A nanobody against a bacterial diamine N-acetyltransferase

The starting design is a nanobody of 124 residues that meets its target, a bacterial diamine N-acetyltransferase, mainly through its CDR3 loop. All structures and binding outcomes described here come from computed models of the complex, and none is measured.

Target sequence: MNVIFESENIVYVRPSFDLVLDYLEMVNDIDNVARFIGERSEPLTEQQEIDYIKDKMDNNATMFSMLEKGTNKFIGNIEFFNRVFEEAEWGIVITTSMQNKGYGTEALKRSVEYGFNELGLNRIYLGVYVNNPRAIHVYENCGFKEYERDDVDVFMEITKGE

Starting design: QVQLQESGGGLVQPGGSLRLSCAASGFTFSFSWVSWVRQAPGEGREWVSGIRRDGGNTDYADSVKGRFTIARDNVKNTLYLLMDSLKSDDTAVYYCAKKHPGGDFYMIYFYDSWGQGTQVTVSS

This is the structural model for those sequences.
Amino acid sequence: MNVIFESENIVYVRPSFDLVLDYLEMVNDIDNVARFIGERSEPLTEQQEIDYIKDKMDNNATMFSMLEKGTNKFIGNIEFFNRVFEEAEWGIVITTSMQNKGYGTEALKRSVEYGFNELGLNRIYLGVYVNNPRAIHVYENCGFKEYERDDVDVFMEITKGE
Amino acid sequence: QVQLQESGGGLVQPGGSLRLSCAASGFTFSFSWVSWVRQAPGEGREWVSGIRRDGGNTDYADSVKGRFTIARDNVKNTLYLLMDSLKSDDTAVYYCAKKHPGGDFYMIYFYDSWGQGTQVTVSS
């Protein structure tokens, strides 16, 4: 797998069929992962995951898989969505065994640098559940500011040069 | 409270048309990804169509392309599905669904809120 960029402890690679079982384990963990990316009635099948990854590859999505330096263990995925007018939405999902190790914060900081310096963005935004105060604190500590909120979601942004 | 309320279902003959509506409240509709998902008797849920936050890009399941049209009105907080050339295979409960605000990760498969559904029956 070709490394596209890296941070202190993480290498970032394009999505790969070699990681399909890792993706599947991550998204099928209902209690620790799936509830933060949405509801579903059933686990994804291997074929559904293959089809999803194929679609991301075919559309040249700005999506990266994160691997731990030294071990090549799968950490999770990041993606820039909706790239329009030098702005994009950002999202992250981390597999259960790699949570709470500082990788989310590291990936966020590196993604902001990458988005501003390599993708030519001047604004990165995201949404997060109101009931996820840990993630909100991580975003705030990395310089994100709330710009909108409702009863269920907080919407946050960071602007280049601020 | 997030609320999604579908309407416009009913009984229709093959070749007929229906317009479904989904009234949304309790969240910032204009910031959300929304989709139509259907469930035929005895089957799993099948994604039908999705539309981006700004109403720009639309996407459709192959089984409905050219026959169904999705739209959103961010002023009225309403999602629509215009269904033309209906077939018996379109018989299902149609749900409006909202995606988690963390982007479109697995949008076809995962949603954080659902409506109660509206029944569409295509019967000859």

Residues are numbered sequentially along each chain, not by an antibody scheme. In the binder's CDR3, Pro101 makes a backbone hydrogen bond with target Gly127, and Phe105 lies on strand residues that include Asn77, Phe81, Ile92 and Val93. Binder Tyr106, Tyr109 and Phe110 gather around target Leu44 and the nearby helices, while binder His100 and Asp112 hydrogen-bond to target Tyr129. Salt bridges join binder Arg53, Lys98 and Asp104 to target Glu89, Asp153 and Lys56, respectively. CDR1 reaches target Asp150 and Phe155, and CDR2 reaches Asn82.

Each mutant is built from the working design, the best one so far, and compared with it.

If you change threonine 28 to isoleucine, tyrosine 106 to aspartate and tyrosine 111 to phenylalanine in this binder, predicted binding stays about the same. Ile28 keeps a backbone hydrogen bond to target Asp150 and adds packing against Glu148 and Phe155. Asp106 gives up the tyrosine's contacts with the target helices, and Phe111 loses the backbone bond to target Glu39. The pose shifts, however, and binder Gly102 and Gly103 find new backbone bonds to target Ile92, Gly127 and Tyr139, which may offset the losses. The substitutions are not kept.

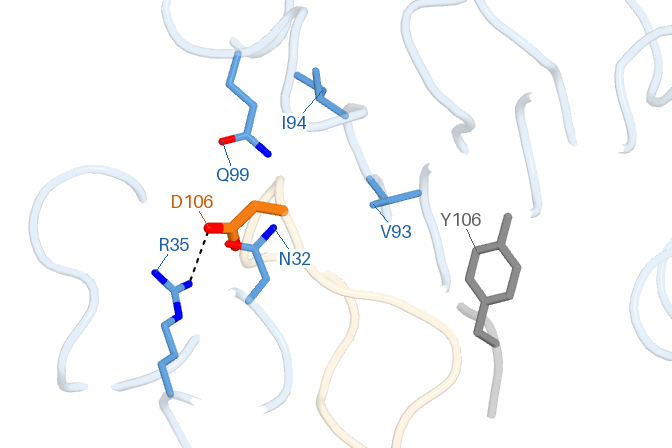
Tyrosine 106 (gray) to aspartate (orange), with the old binder laid onto the new pose and target residues including Arg35, Val93 and Gln99 in blue. These views use one predicted model apiece and draw its polar contacts as dashes; some don't hold up in repeat predictions, and the text doesn't count them.

Computationally, the binder with phenylalanine 105 changed to isoleucine binds less favorably than the working design. The phenyl ring spans a broad patch of the target's strands, including Asn77, Phe81, Gly91 and Val93. The mutant cannot be placed reliably, but a smaller, branched side chain would plausibly cover less of this surface.

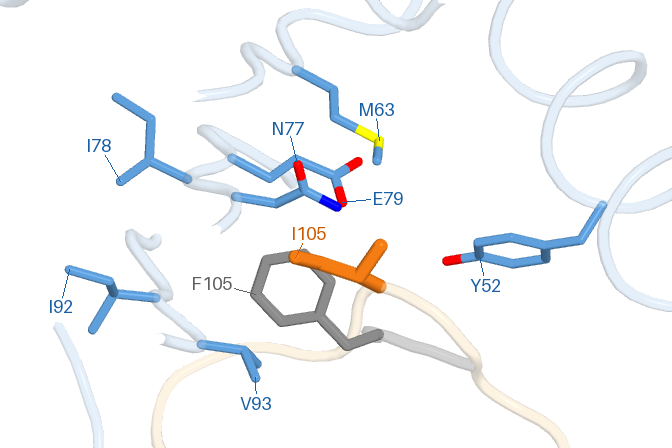
Phenylalanine 105 to isoleucine, with target Asn77, Ile78, Glu79, Ile92 and Val93.

Changing tyrosine 106 to isoleucine is expected to leave the binder holding the target less tightly. The tyrosine rests against target Val27, Leu44, Glu49 and Tyr52 and hydrogen-bonds to Glu49. Isoleucine has neither ring nor hydroxyl, and no convincing alternative pose emerges as it does for the mutant containing Asp106.

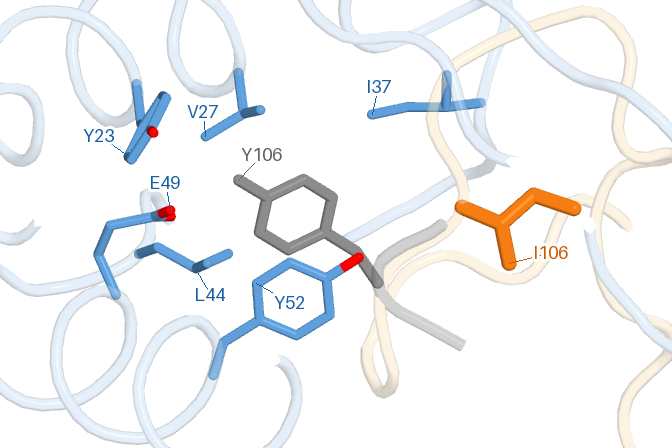
Tyrosine 106 to isoleucine, laid onto the earlier pose beside target Val27, Leu44, Glu49 and Tyr52.

For proline 101 to lysine, phenylalanine 105 to isoleucine and tyrosine 111 to arginine together, the prediction is a large impairment. Pro101 ordinarily fits against target Gly127, Tyr129, Asp153 and Phe155, and Tyr111 pairs its backbone with that of target Glu39. Since Ile105 alone costs less, the other substitutions probably add to the damage, although the mutant has no dependable structure and their shares cannot be separated.

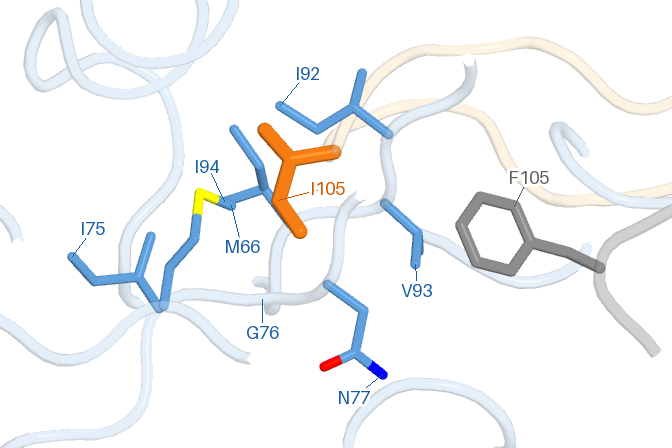
Phenylalanine 105 to isoleucine in the triple mutant, laid onto the earlier pose with target Asn77, Ile92, Val93 and Ile94.

If you change glycine 102 to histidine, modelled binding goes down. The glycine only grazes target Phe81, Glu89, Gly91 and Gly127. The mutant's position is uncertain, but the loop may lack room for a ring here, or may need the backbone freedom of glycine.

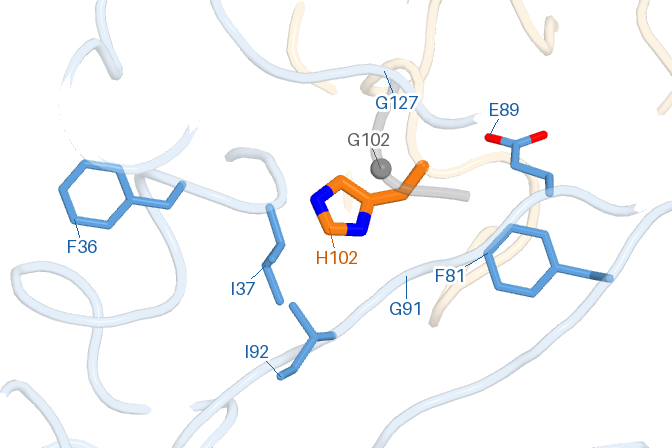
Glycine 102 to histidine, with target Phe81, Glu89, Gly91 and Gly127.

In the computation, changing glycine 103 to valine gives a binder that compares unfavorably with the working design. Gly103 hydrogen-bonds through its backbone to target Glu89. Valine branches close to the backbone and restricts its angles, which could disturb that bond, though the model is too unsure to show it.

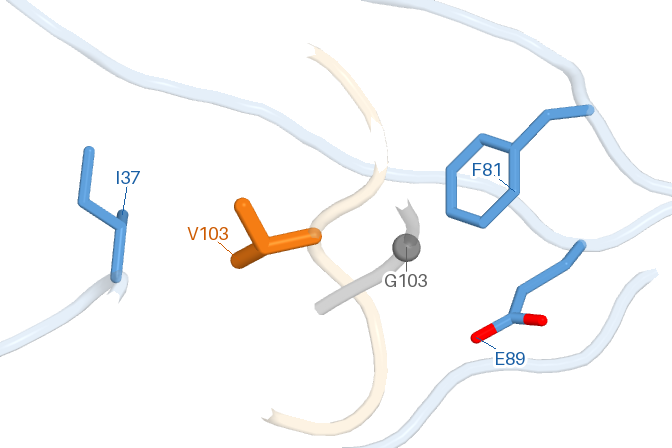
Glycine 103 to valine, with target Ile37, Phe81 and Glu89.

Changing aspartate 112 to serine is predicted to leave the binder much less tightly bound. The aspartate both touches and hydrogen-bonds to target Tyr129. Serine is shorter and uncharged and may be unable to take over that role. No clear binding arrangement is found for the mutant.

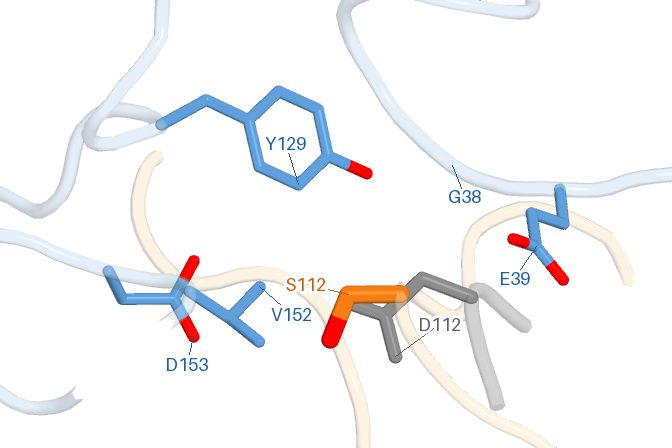
Aspartate 112 to serine, with target Glu39, Tyr129 and Asp153.

Tyrosine 106 to phenylalanine is a predicted impairment. The substitution removes only the hydroxyl, the likely partner of target Glu49, yet the mutant has no well-defined pose. This suggests that the original binding arrangement depends on the polar tip as well as the ring.

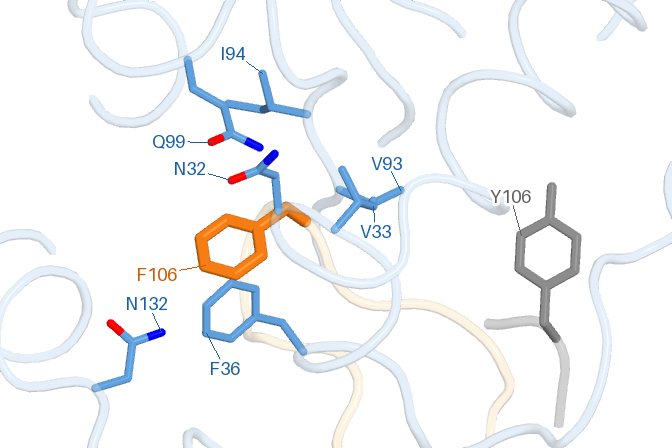
Tyrosine 106 to phenylalanine, laid onto the earlier pose with target Asn32, Phe36, Val93 and Gln99.

If you change arginine 52 to tyrosine, predicted binding goes up. In CDR2, the arginine lies against target Asn82 and hydrogen-bonds to it, whereas the tyrosine keeps only the packing. Binder His100 also loses its packing with target Phe36 and its bond to Tyr129, and binder Phe110 leaves target Val27. These contacts do not explain the gain, though a ring may cost less to hold still than a long charged chain. Tyr52 joins the working design.

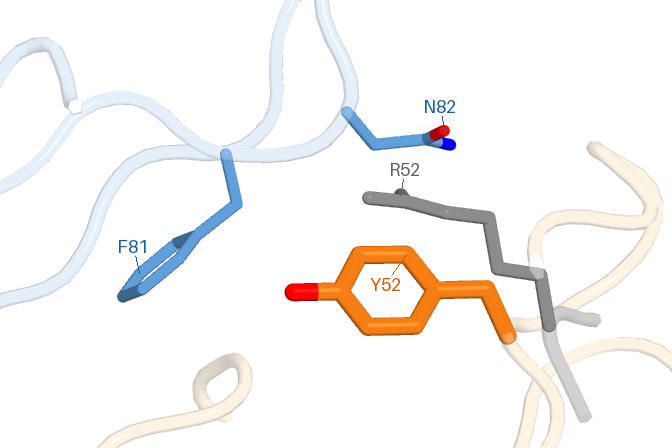
Arginine 52 to tyrosine, with target Phe81 and Asn82.

Computationally, the mutant with proline 101 changed to tyrosine binds far less favorably than the new working design. Proline sits against target Gly127, Val128, Tyr129, Asp153 and Phe155. As with the mutant containing Lys101, no trustworthy pose results, which suggests that this site suits a compact residue that stiffens the loop.

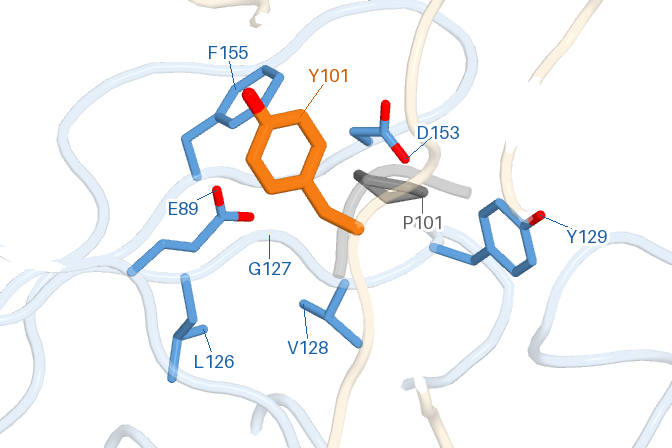
Proline 101 to tyrosine, with target Gly127, Val128, Tyr129, Asp153 and Phe155.

Changing phenylalanine 105 to isoleucine, now alongside Tyr52, is expected to loosen binding. This time the mutant can be placed, and of the whole strand patch covered by the ring, isoleucine merely brushes target Ile92. The backbone bond from binder Gly103 to target Glu89 also disappears. Binder His100 regains its contacts with target Phe36 and Tyr129, apparently without making up the difference.

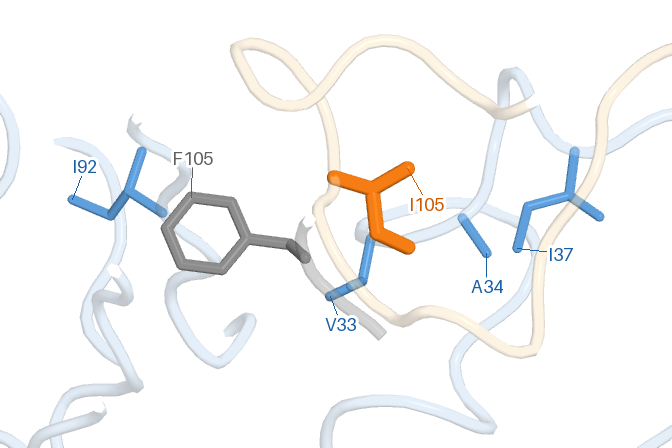
Phenylalanine 105 to isoleucine, with the old binder laid onto the new pose near target Val33, Ala34, Ile37 and Ile92.

For phenylalanine 110 to methionine, the model indicates impaired binding. In the working design this CDR3 ring contacts target Ala34, Ile37, Gly38 and Leu44, while methionine retains only Ile37. A flexible hydrophobic chain seems a poor replacement for a broad ring that bridges helix and loop.

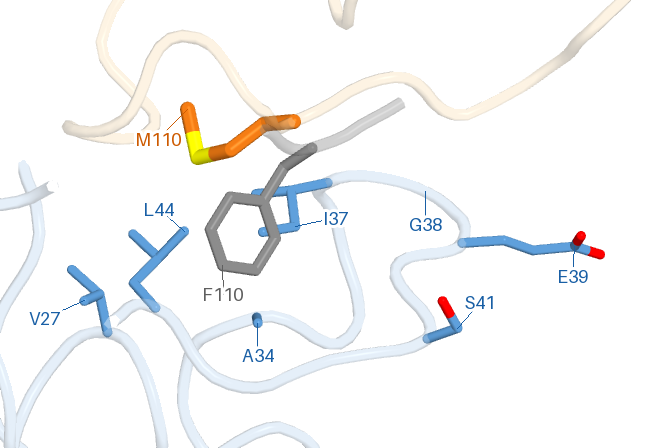
Phenylalanine 110 to methionine, with target Ala34, Ile37, Gly38 and Leu44.

If you change aspartate 112 to tyrosine, computed binding falls steeply. The substitution removes a negative charge near target Asp153, which might seem helpful, but it also removes the carboxylate that bonds to target Tyr129. The mutant's pose is unresolved. With serine and tyrosine both faring badly, the aspartate's particular reach and hydrogen bonding appear to outweigh any repulsion.

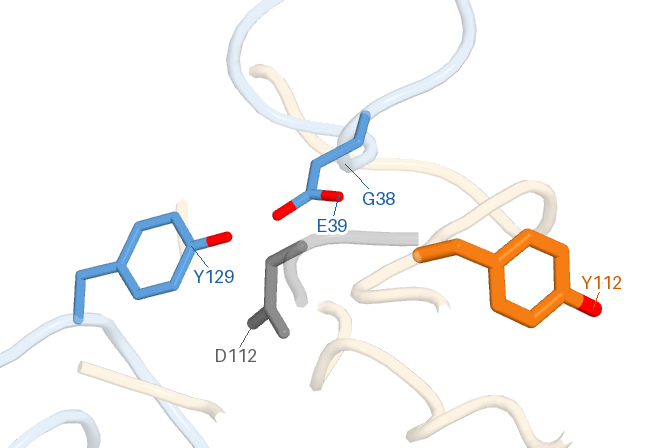
Aspartate 112 to tyrosine, with target Gly38, Glu39 and Tyr129.

The mutant combining threonine 28 to serine, glycine 103 to tyrosine and tyrosine 106 to leucine is computed to bind less favorably than the working design. The original residues hydrogen-bond to target Asp150, Glu89 and Glu49, respectively. Serine keeps a hydroxyl, but tyrosine adds bulk to the loop and the leucine side chain cannot bond to Glu49. The complex is not modelled with confidence, and no single substitution can be blamed.

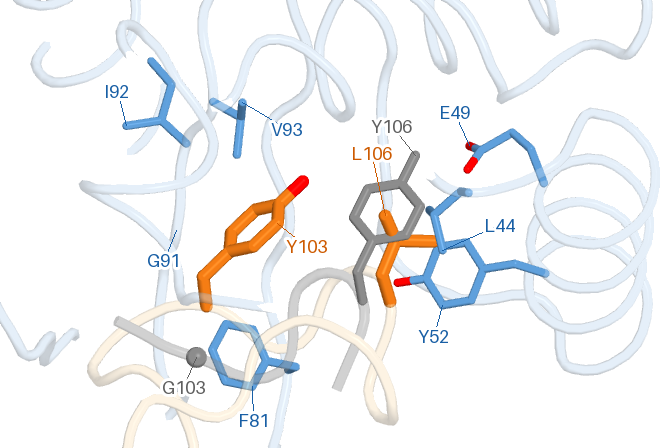
Tyrosine 106 to leucine and glycine 103 to tyrosine, with target Leu44, Glu49, Tyr52, Phe81 and Ile92.

Changing phenylalanine 31 to leucine, methionine 107 to tyrosine and tyrosine 111 to methionine is predicted to tighten binding. Leu31 in CDR1 stays against target Glu148 and Phe155 but no longer reaches Tyr147. Position 107 has no lasting target contact before or after, and Met111 preserves the backbone bond to target Glu39. New hydrogen bonds appear in CDR2, from binder Arg53 to target Tyr147 and from binder Asn57 to target Asn82, so the benefit may be indirect. It cannot be assigned to one substitution, and all three enter the working design.

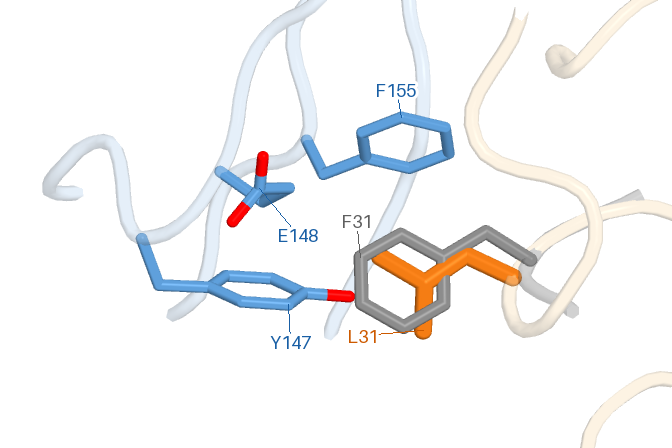
Phenylalanine 31 to leucine, with target Tyr147, Glu148 and Phe155.

Phenylalanine 27 to serine, leucine 31 to phenylalanine and glycine 102 to glutamine together bring a large predicted impairment. Ser27 gains a hydrogen bond to target Asp150, Gln102 gains one to the backbone of target Ile92, and Phe31 touches the same residues as the leucine. Meanwhile binder Thr28 loses a bond to target Asp150 and its contact with Phe155, and binder Arg53 leaves target Tyr125. The new bonds may come at the expense of the existing fit. The result agrees with a preference for glycine at 102 without isolating it.

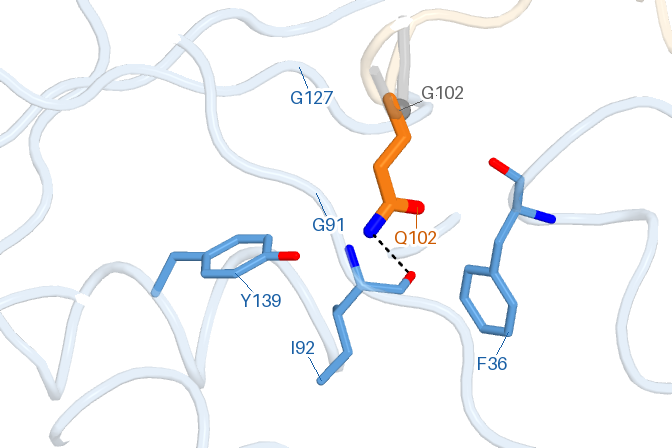
Glycine 102 to glutamine, with target Gly91, Ile92, Gly127 and Tyr139.

If you change glycine 103 to tyrosine on its own, predicted binding goes down. The backbone bond to target Glu89 gives way to glancing contact with Glu79 and Phe81. Despite some new packing elsewhere, binder Lys99 loses its bond to the backbone of target Ile37, and binder Phe105 exchanges target Ile78 for Met63. As with valine, a side chain here seems to unsettle the loop.

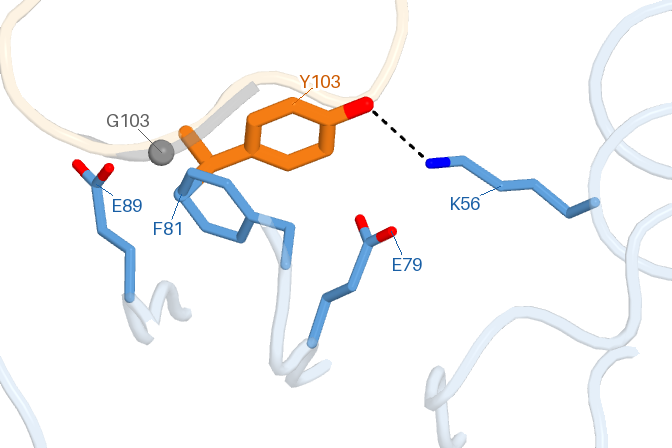
Glycine 103 to tyrosine, with target Lys56, Glu79, Phe81 and Glu89.

Computationally, the binder with aspartate 104 changed to serine binds more favorably than the working design. Both residues lie against target Phe81, but serine also hydrogen-bonds to target Glu89 through its side chain and its backbone. A small neutral donor plausibly suits the acidic neighborhood of Glu79 and Glu89 better than another carboxylate, especially as the aspartate's initial salt bridge to target Lys56 is already absent from the working design. Ser104 is kept.

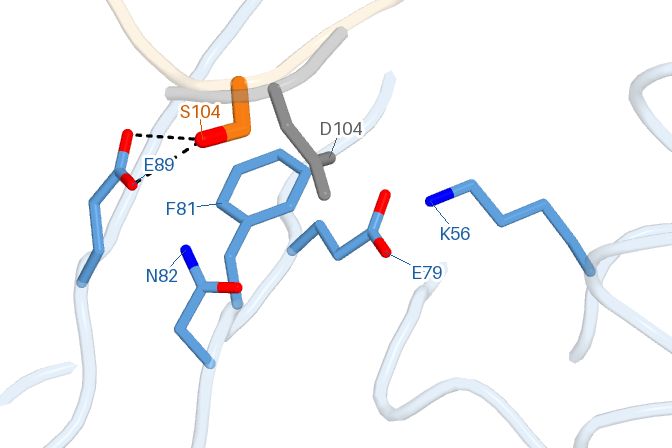
Aspartate 104 to serine, with target Lys56, Glu79, Phe81 and Glu89.

The best design overall thus carries arginine 52 to tyrosine, phenylalanine 31 to leucine, methionine 107 to tyrosine, tyrosine 111 to methionine and aspartate 104 to serine. It is predicted to bind far better than the starting design, and its interface is modelled with confidence.

Final design: QVQLQESGGGLVQPGGSLRLSCAASGFTFSLSWVSWVRQAPGEGREWVSGIYRDGGNTDYADSVKGRFTIARDNVKNTLYLLMDSLKSDDTAVYYCAKKHPGGSFYYIYFMDSWGQGTQVTVSS

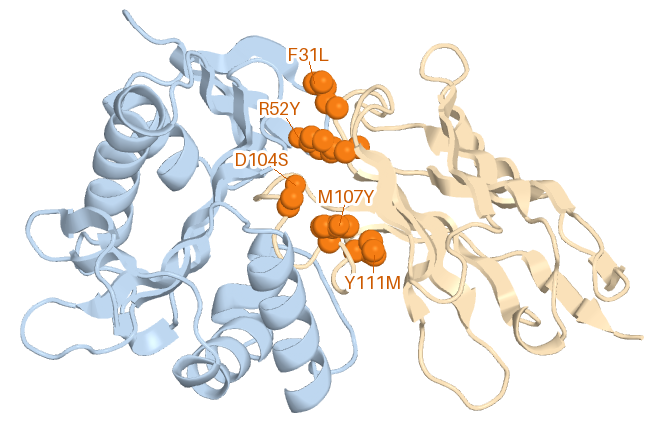
The final complex, with the target in pale blue, the binder in pale orange and the side chains that differ from the start as orange spheres.

Against this target, the predictions favor an interface carried by CDR3. They favor a compact Pro101, Gly102 and Gly103 along the target's strands, followed by an aromatic Phe105 over the patch around target Phe81 and Ile92. On the helical side, in this pose, they favor Tyr106 with its hydroxyl available to target Glu49, and Phe110 against target Ile37 and Leu44. Charge depends on the neighborhood: aspartate is preferred at binder position 112 beside target Tyr129, and neutral serine at 104 beside target Glu89.

There is more latitude around this core. Binder position 111 bonds through its backbone and accepts methionine, and leucine at 31 is enough to cover target Glu148 and Phe155, though these are tested only in combination. Tyrosine is favored at binder position 52, where in the final model it meets target Asn82 and bonds to Glu89. The predictions argue against bulky side chains at 101 to 103, against aliphatic replacements for the rings at 105, 106 and 110, and against giving up the carboxylate at 112.